# Fitting a nanobody to a TerB family protein

A hydrophobic surface bordered by charges of both signs poses a chemical problem: a binder must displace water from the nonpolar part without stranding the charges beside it. Here that surface belonged to a TerB family tellurite resistance protein from a Myxococcales bacterium, and the binder was a nanobody. All structures and binding outcomes described were computed, and none was measured in an assay.

Target sequence: MTDATQSSGGLTPEVIDVFARGLYHLANVDGIDAREERLIQEFLEETGSDLTLEALKGSAFSPVEAAMVLETSHIRRVFVKAAVAMVRADGVYSDAERHAIGELADAFDMSNAEFGDIEQEAARVSLD

Starting nanobody: EVQLVESGGGLVQAGGSLRLSCVASGIIRRLGLYAWYRQPPGNERDWVATILWMTGDYADSVKGRFTVSRDNAKNTLYLQMNSLEPEDTATYYCWDFARNIWGQGTLVTVSS

Structure prediction before any mutation:
Amino acid sequence: MTDATQSSGGLTPEVIDVFARGLYHLANVDGIDAREERLIQEFLEETGSDLTLEALKGSAFSPVEAAMVLETSHIRRVFVKAAVAMVRADGVYSDAERHAIGELADAFDMSNAEFGDIEQEAARVSLD
Amino acid sequence: EVQLVESGGGLVQAGGSLRLSCVASGIIRRLGLYAWYRQPPGNERDWVATILWMTGDYADSVKGRFTVSRDNAKNTLYLQMNSLEPEDTATYYCWDFARNIWGQGTLVTVSS
């Protein structure tokens, strides 16, 4: 499938791996809850990832590493927005969670205004 | 295997609206990551919008005019396109990024 290798904005398995590790570690800032675990488990299954939740618990995550793998602004934006939506799904968006996601946004070279806009957009999302 | 089938394209006057559909065969992926791309005549495919879970994000050129959404009960992604311009003329594709599967495309032509 020659067209399948054209990467004009497509995601790679490495990007899926960074998404999974990042979502887990951001959810676990205040201790991951069952709803967040379920969302991450479903992400792994739907993306066809070989990673397990157990492997994610033992994995590392770094905003700098994420910025090196997630090179385009639209991938960076969707990651930050999804992270905010996920941590809000348990009903509480803590200062610790916001700080951790904010550090990721900083590593992605997002302005405070852009991050604030993403947070407002994510607040309108229902994950059902 | 999953297949994606786009529909809803056609000829529309500038300023008009269209709603594209992308129907996925197989089990719905309510938490999957999907995208819309477009290929203008004689050009490369350009990113239009991404949806992860219910969270949509957009290229600057379409922000405010286009909305991506999904109906998991119907196994369908949507792209609502408003205030269409001739520059929006393209074949529109939906894409399942995890499986690297593209639909066949649906042609949108926006006339002056």
């Amino acid at each position: 499938m020659t067209d399948a290798t054209q990467s004009s904005g497509g995601l790679t398995p490495e990007v899926i791996d960074v998404f999974a590790r990042g979502l887990y570690h951001l959810a676990n800032v205040d201790g991951i809850d069952a709803r967040e675990e379920r969302l991450i488990q479903e992400f792994l299954e739907e993306t066809g990832s070989d990673l397990t939740l157990e492997a994610l618990k033992g994995s590392a995550f770094s905003p700098v590493e994420a910025a090196m793998v997630l090179e385009t602004s639209h991938i960076r934006r969707v990651f930050v927005k999804a992270a905010v939506a996920m941590v809000r799904a348990d009903g509480v968006y803590s200062d610790a969670e916001r700080h951790a996601i904010g550090e990721l946004a900083d590593a992605f070279d997002m302005s405070n205004a852009e991050f604030g806009d993403i947070e407002q957009e994510a607040a309108r999302v229902s994950l059902d | 295997e999953v297949q994606l089938v786009e529909s809803g394209g056609g000829l529309v006057q500038a300023g008009g609206s269209l709603r594209l559909s992308c129907v996925a065969s197989g089990i719905i992926r309510r938490l999957g990551l999907y995208a819309w791309y477009r290929q203008p005549p004689g050009n490369e495919r350009d990113w239009v919008a991404t949806i992860l879970w219910m969270t949509g994000d957009y290229a600057d050129s379409v922000k405010g005019r286009f909305t991506v959404s999904r109906d998991n009960a119907k196994n369908t992604l949507y792209l609502q396109m408003n205030s269409l311009e001739p520059e929006d003329t393209a074949t529109y594709y939906c894409w399942d990024f995890a499986r690297n599967i593209w639909g066949q495309g649906t042609l949108v032509t926006v006339s002056s």

Residues are numbered sequentially along each chain, without an antibody numbering scheme.

At the start, the binder's CDR2 loop placed Leu52 and Trp53 against nonpolar target residues, including Phe19, Leu23, Phe43 and Ala82. Nearby, binder Asp57 formed salt bridges with target Arg77 and Lys81. CDR1 faced the target's acidic Glu42 and Glu46, while CDR3 lay against its Leu11, Ile16 and Thr47. Each mutant was built from and compared with the working design, the best one up to that point.

## The acidic edge and the hydrophobic patch

The first mutant had alanine in place of Gly32 and arginine in place of Leu52, and its predicted binding dropped sharply. No reliable pose emerged. Gly32 had made a backbone hydrogen bond to target Glu46, and Leu52 had rested on target Phe19, Phe43 and Ala82. Burying a charge there would be costly, but either substitution could have been responsible.

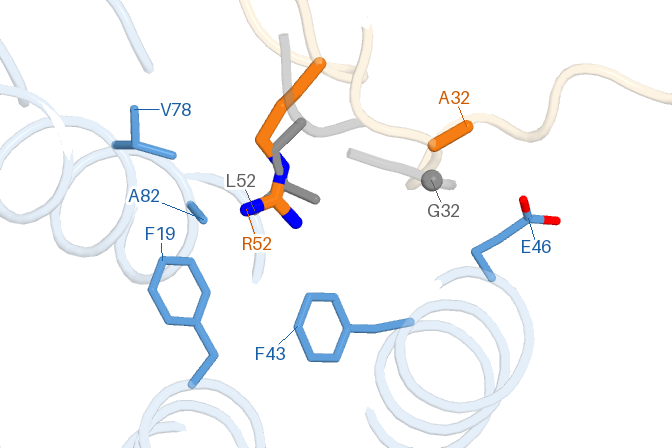
Arginine in place of Leu52 and alanine in place of Gly32 near target Phe19, Phe43, Glu46 and Ala82, with old side chains gray, new ones orange and target residues blue. Dashes in these pictures mark polar contacts in a single prediction; the text follows the consensus of the predictions, so the two can differ.

Asparagine in place of Arg30 was predicted to be beneficial for binding. The arginine's salt bridge to target Glu42 and backbone hydrogen bond to Glu46 gave way to simple packing on Glu46. However, binder Arg70 gained a salt bridge to Glu46, and Trp53 gained packing on target Phe43 and a hydrogen bond to the Leu39 backbone. The smaller residue may have let these neighbors settle. This mutant became the working design.

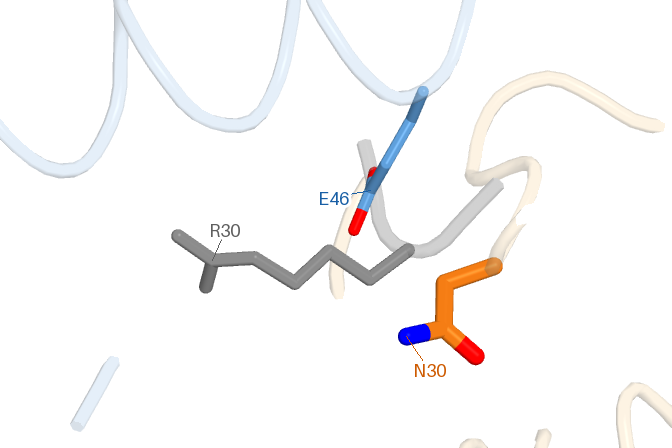
Asparagine in place of Arg30 beside target Glu46, with the old binder laid onto the new pose.

Incorporating glutamine in place of Leu52 was expected to reduce affinity. The glutamine left target Phe19, Phe43 and Ala82 for Val78 and Lys81, making hydrogen bonds there. The pose shifted, and binder Trp53 lost its contact with target Leu23. Polar bonds apparently could not repay the lost hydrophobic packing.

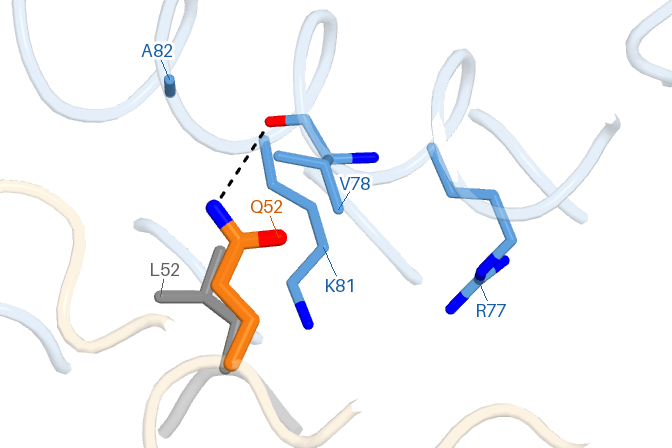
Glutamine in place of Leu52 near target Val78, Lys81 and Ala82, with the old binder laid onto the new pose.

With phenylalanine in place of Met54 and glutamine in place of Arg99, modelled binding fell. Like the methionine, phenylalanine only grazed the target's C-terminal tail, while glutamine lost the arginine's faint contact around target Glu46. The binder moved, and its Asp57 lost the salt bridge to target Lys81. That loss may have mattered, though it could not be assigned to either substitution.

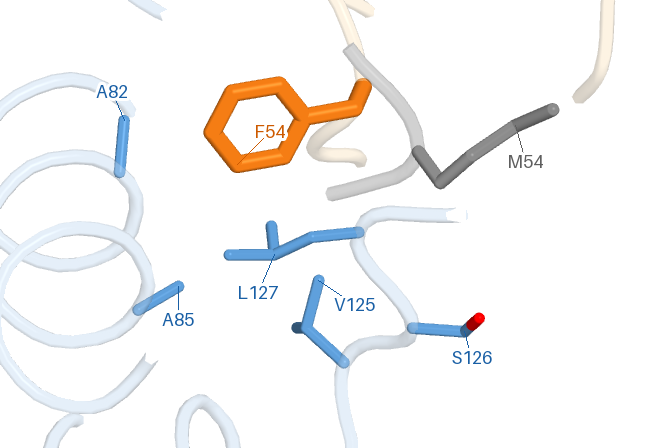
Phenylalanine in place of Met54 near target Val125, Ser126 and Leu127.

Glutamine in place of Leu31 was predicted to be detrimental. Leucine had scarcely reached target Glu46, whereas glutamine lay against Glu42, Phe43 and Glu46. Binder Arg70 lost its salt bridge to Glu46, suggesting that the added contact displaced something more useful.

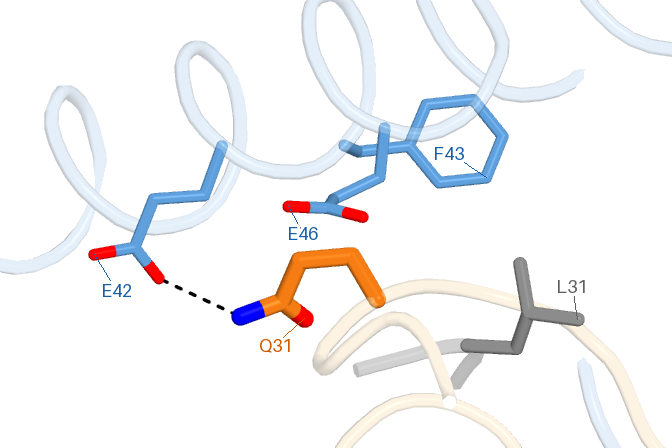
Glutamine in place of Leu31 beside target Glu42, Phe43 and Glu46, with the old binder laid onto the new pose.

## CDR3 and the borders of the patch

Incorporating tyrosine in place of Phe97 and leucine in place of Ala98 lowered the computed affinity. Tyrosine kept the ring's contacts with target Leu11 and Ile75 and added a hydrogen bond to His74. Leucine retained target Thr47 but traded Ile16 for Leu11. In the shifted pose, binder Leu52 lost target Phe19 and Phe43, so the pair's added bulk may have levered CDR2 off the patch.

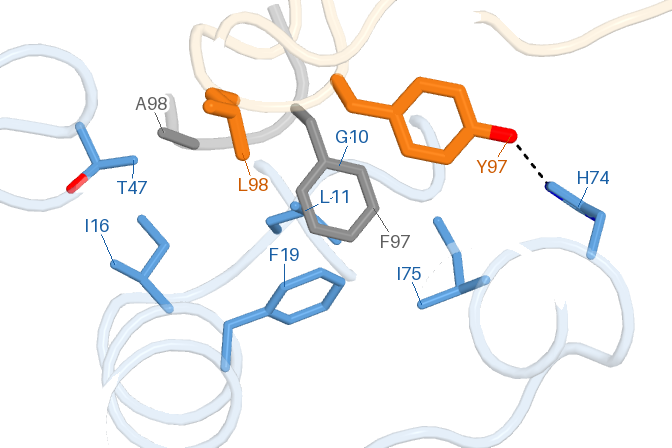
Tyrosine in place of Phe97 and leucine in place of Ala98 among target Leu11, Ile16, Thr47, His74 and Ile75.

Given lysine in place of Phe97, predicted binding dropped steeply, and the complex could not be modelled with confidence. The phenyl ring had sat against target Leu11 and Ile75, nonpolar partners that would offer a charged amine little in exchange for its water.

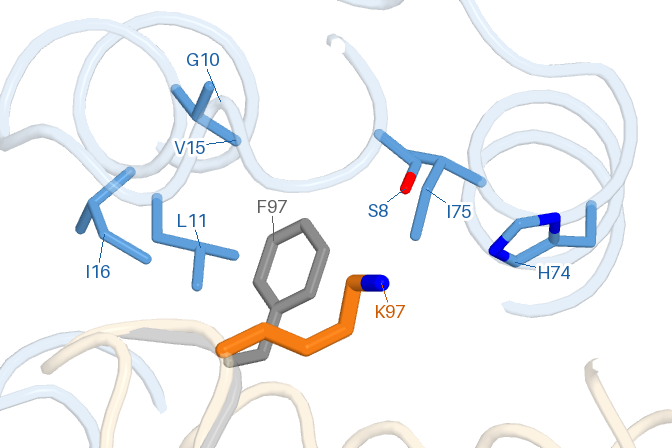
Lysine in place of Phe97 near target Leu11 and Ile75, with the mutant laid onto the earlier pose.

Lysine in place of Gly32 was predicted to be strongly detrimental, again without a dependable pose. The glycine had only brushed target Glu46. Although lysine might seem suited to an acidic neighbor, this position may have lacked room for a side chain or needed glycine's backbone flexibility. Either would also fit the earlier mutant containing alanine here.

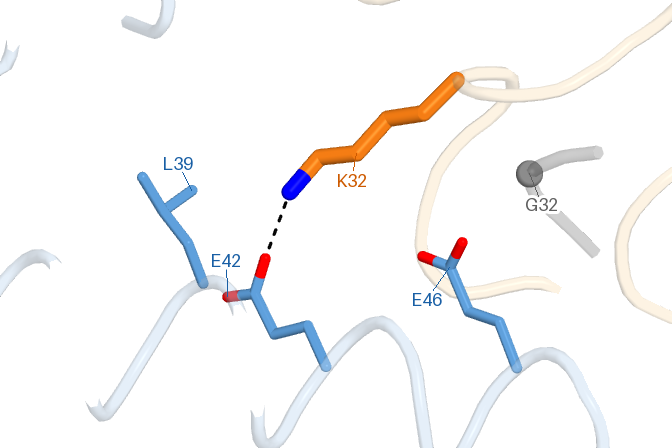
Lysine in place of Gly32 near target Leu39, Glu42 and Glu46.

Incorporating histidine in place of Thr55 was expected to weaken binding. Threonine had leaned on target Lys81, and histidine kept that contact while reaching Ala122 and Val125. The contacts did not explain the decline, though a bulky polar ring may have suited these largely nonpolar surroundings poorly.

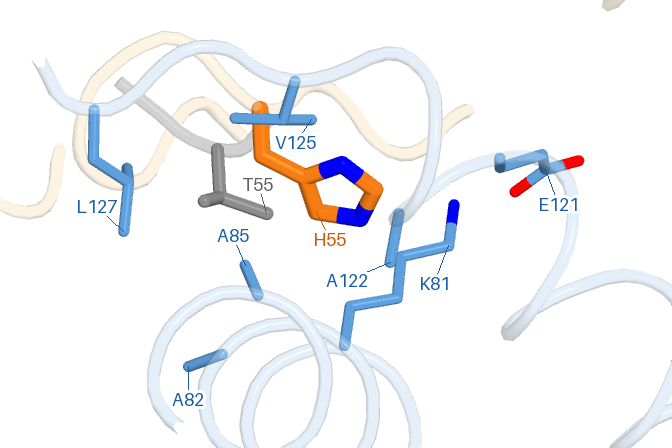
Histidine in place of Thr55 among target Lys81, Ala122 and Val125.

Modelled binding declined with tyrosine in place of Leu31. Like leucine, the ring made only glancing contact with target Glu46. Meanwhile binder Trp53 lost its links to target Leu39 and Phe43, and Arg70 lost its salt bridge, as it had with glutamine here. Leu31 therefore seemed to matter through its effect on other binder residues.

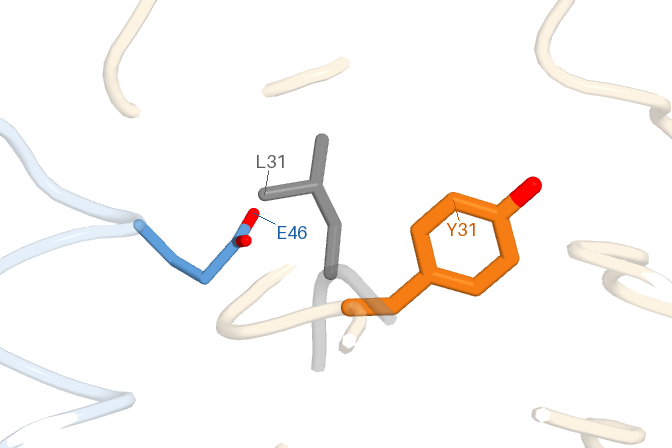
Tyrosine in place of Leu31 near target Glu46, with the old binder laid onto the new pose.

## CDR2 and the two ends of the target chain

Together, aspartate in place of Met54 and glutamine in place of Asn100 were predicted to favor binding. Aspartate, like methionine, only skimmed the target's tail, where a charge could plausibly stay hydrated. Asparagine had made no lasting contact, but the longer glutamine reached target Leu11, and binder Trp95 picked up target Ser8. Neither substitution was tested alone, and both entered the working design.

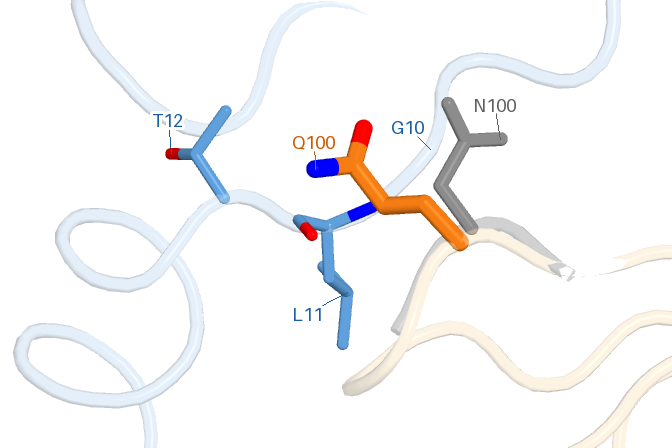
Glutamine in place of Asn100 near target Gly10, Leu11 and Thr12.

Incorporating valine in place of Thr55 gave a large boost in predicted affinity. Threonine by then touched target Lys81 and Ala82, and valine kept both while adding Leu127. Valine has nearly the same shape, with a methyl where threonine has a hydroxyl, so it probably matched the nonpolar surface without histidine's bulk. The gain came despite binder Leu33 and Phe97 losing target Leu11, and Trp95 losing Ser8. Valine was carried forward.

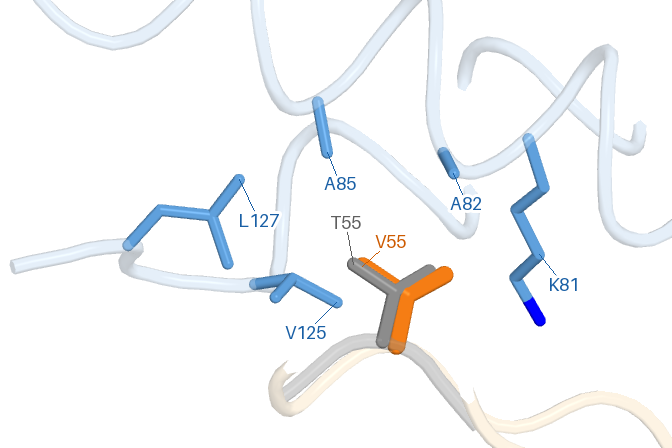
Valine in place of Thr55 among target Lys81, Ala82 and Leu127.

With isoleucine in place of Thr50 and tryptophan in place of Leu52, computed binding went down. Isoleucine extended the threonine's contact with target Val78 to His74 and Ile75. Tryptophan kept the leucine's partners and added target Leu23, Val78 and Phe79. But the pose changed, and binder Trp53 lost Leu23 and Ala82. The enlarged pair seemingly crowded out a well-seated neighbor.

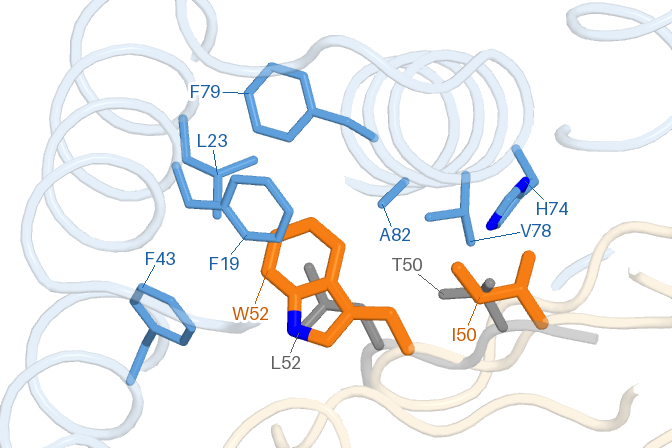
Tryptophan in place of Leu52 and isoleucine in place of Thr50 against target Phe19, Leu23, Phe43, His74, Val78 and Phe79.

Leucine in place of Arg29, combined with aspartate in place of Thr50, was predicted to be highly detrimental. Position 29 had no stable target contact before or after. Aspartate hardly reached target Val78, on which threonine had packed, and the repositioned binder lost the contacts of Leu52 with target Phe19 and Phe43. A carboxylate beside the hydrophobic patch was a plausible cause, but it was not isolated.

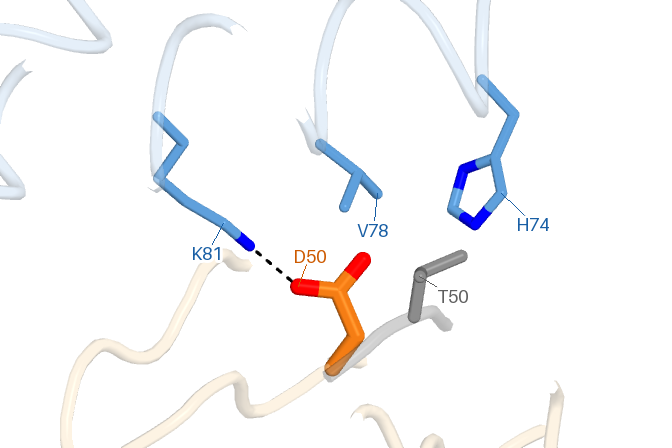
Aspartate in place of Thr50 near target His74, Val78 and Lys81.

Incorporating phenylalanine in place of Asn30 and isoleucine in place of Val55 reduced the expected affinity. Position 30 exchanged packing on target Glu46 for a backbone hydrogen bond to it. Isoleucine kept the valine's partners and added target Ala85 and Val125, and the binder sat differently. These richer contacts did not account for the decline, which could have come from either larger side chain.

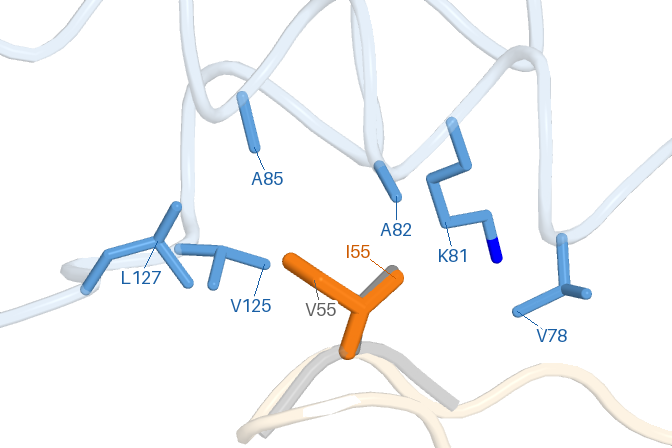
Isoleucine in place of Val55 among target Lys81, Ala82, Ala85, Val125 and Leu127.

## The periphery of CDR3 and CDR1

Given proline in place of Arg99, predicted binding fell. In this working design, the arginine donated a hydrogen bond to the backbone of target Glu46. Proline, which cannot donate one, held no persistent contact, and a new contact between binder Gln100 and target Thr12 apparently did not compensate.

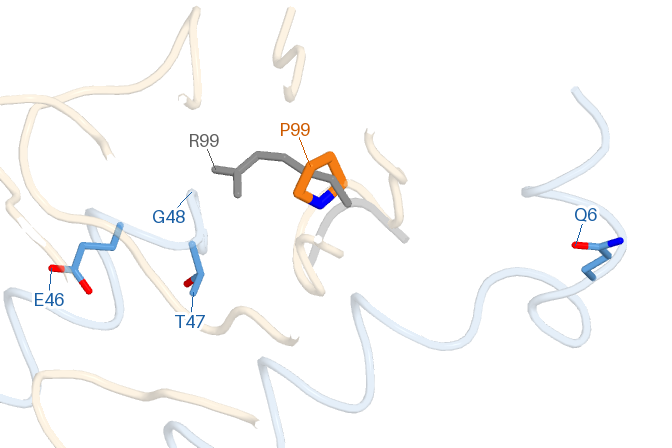
Proline in place of Arg99 near target Glu46, Thr47 and Gly48.

Lysine in place of Arg99 was predicted to be unfavorable. It preserved the charge but lost the hydrogen bond and only grazed target Thr47, although binder Leu33 and Phe97 regained target Leu11. Together with the proline result, this suggested that arginine's reach and hydrogen-bonding geometry mattered beyond its charge.

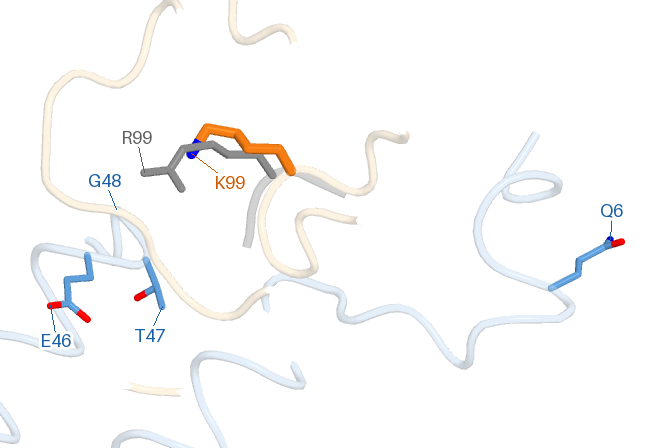
Lysine in place of Arg99 near target Glu46, Thr47 and Gly48.

Incorporating glycine in place of Ile28 lowered the modelled affinity. Neither residue stayed in touch with the target. Elsewhere, binder Ala98 lost target Ile16, while Tyr37 and Leu33 gained contacts near the target's N-terminus. The contacts gave no clear explanation, though glycine may have loosened CDR1.

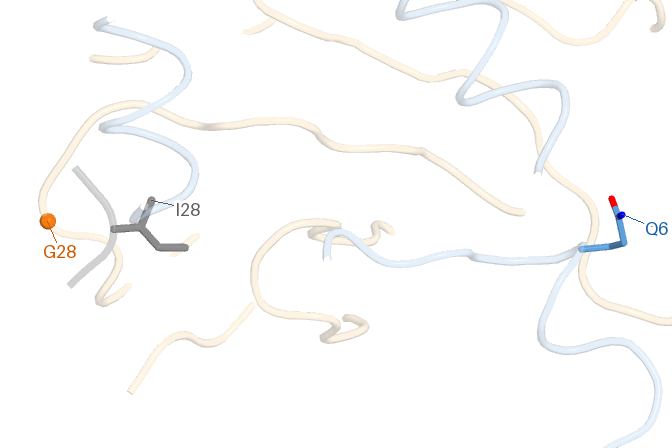
Glycine in place of Ile28, shown with target Gln6.

## The interface as a whole

The best design carried asparagine in place of Arg30, aspartate in place of Met54, valine in place of Thr55 and glutamine in place of Asn100. It was predicted to bind far better than the starting nanobody, with a confidently modelled interface.

Final nanobody: EVQLVESGGGLVQAGGSLRLSCVASGIIRNLGLYAWYRQPPGNERDWVATILWDVGDYADSVKGRFTVSRDNAKNTLYLQMNSLEPEDTATYYCWDFARQIWGQGTLVTVSS

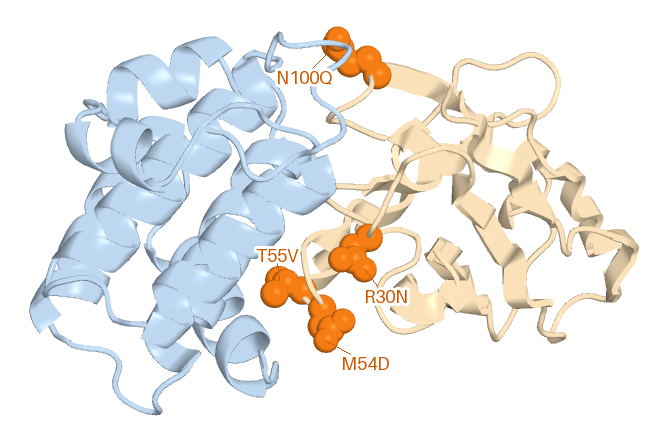
The whole final complex, with the target pale blue, the binder pale orange and side chains that differ from the start as orange spheres.

The predictions favored a closely fitted hydrophobic center in CDR2. Leucine at binder position 52 covered target Phe19, Phe43 and Ala82, while Trp53, which was never varied, spanned Leu23, Leu39, Met86 and Leu127. Position 55 was best served by a compact, nonpolar valine against target Lys81, Ala82 and Leu127. Binder Thr50 on target Val78 and Phe97 on Ile75 extended this surface.

Around the rim, the favored design paired binder Asp57 with target Arg77 and Lys81, and framework Arg70 with Glu42 and Glu46. The predictions also preferred arginine at binder position 99 to reach the Glu46 backbone, a modest asparagine at 30, and the original Ile28, Leu31 and Gly32 in CDR1.

They argued against polar or charged side chains facing the hydrophobic center, lysine at 32 or 97, and bulk that displaced Leu52 or Trp53. Extra contacts at a substituted position were a poor guide unless the rest of the interface stayed seated.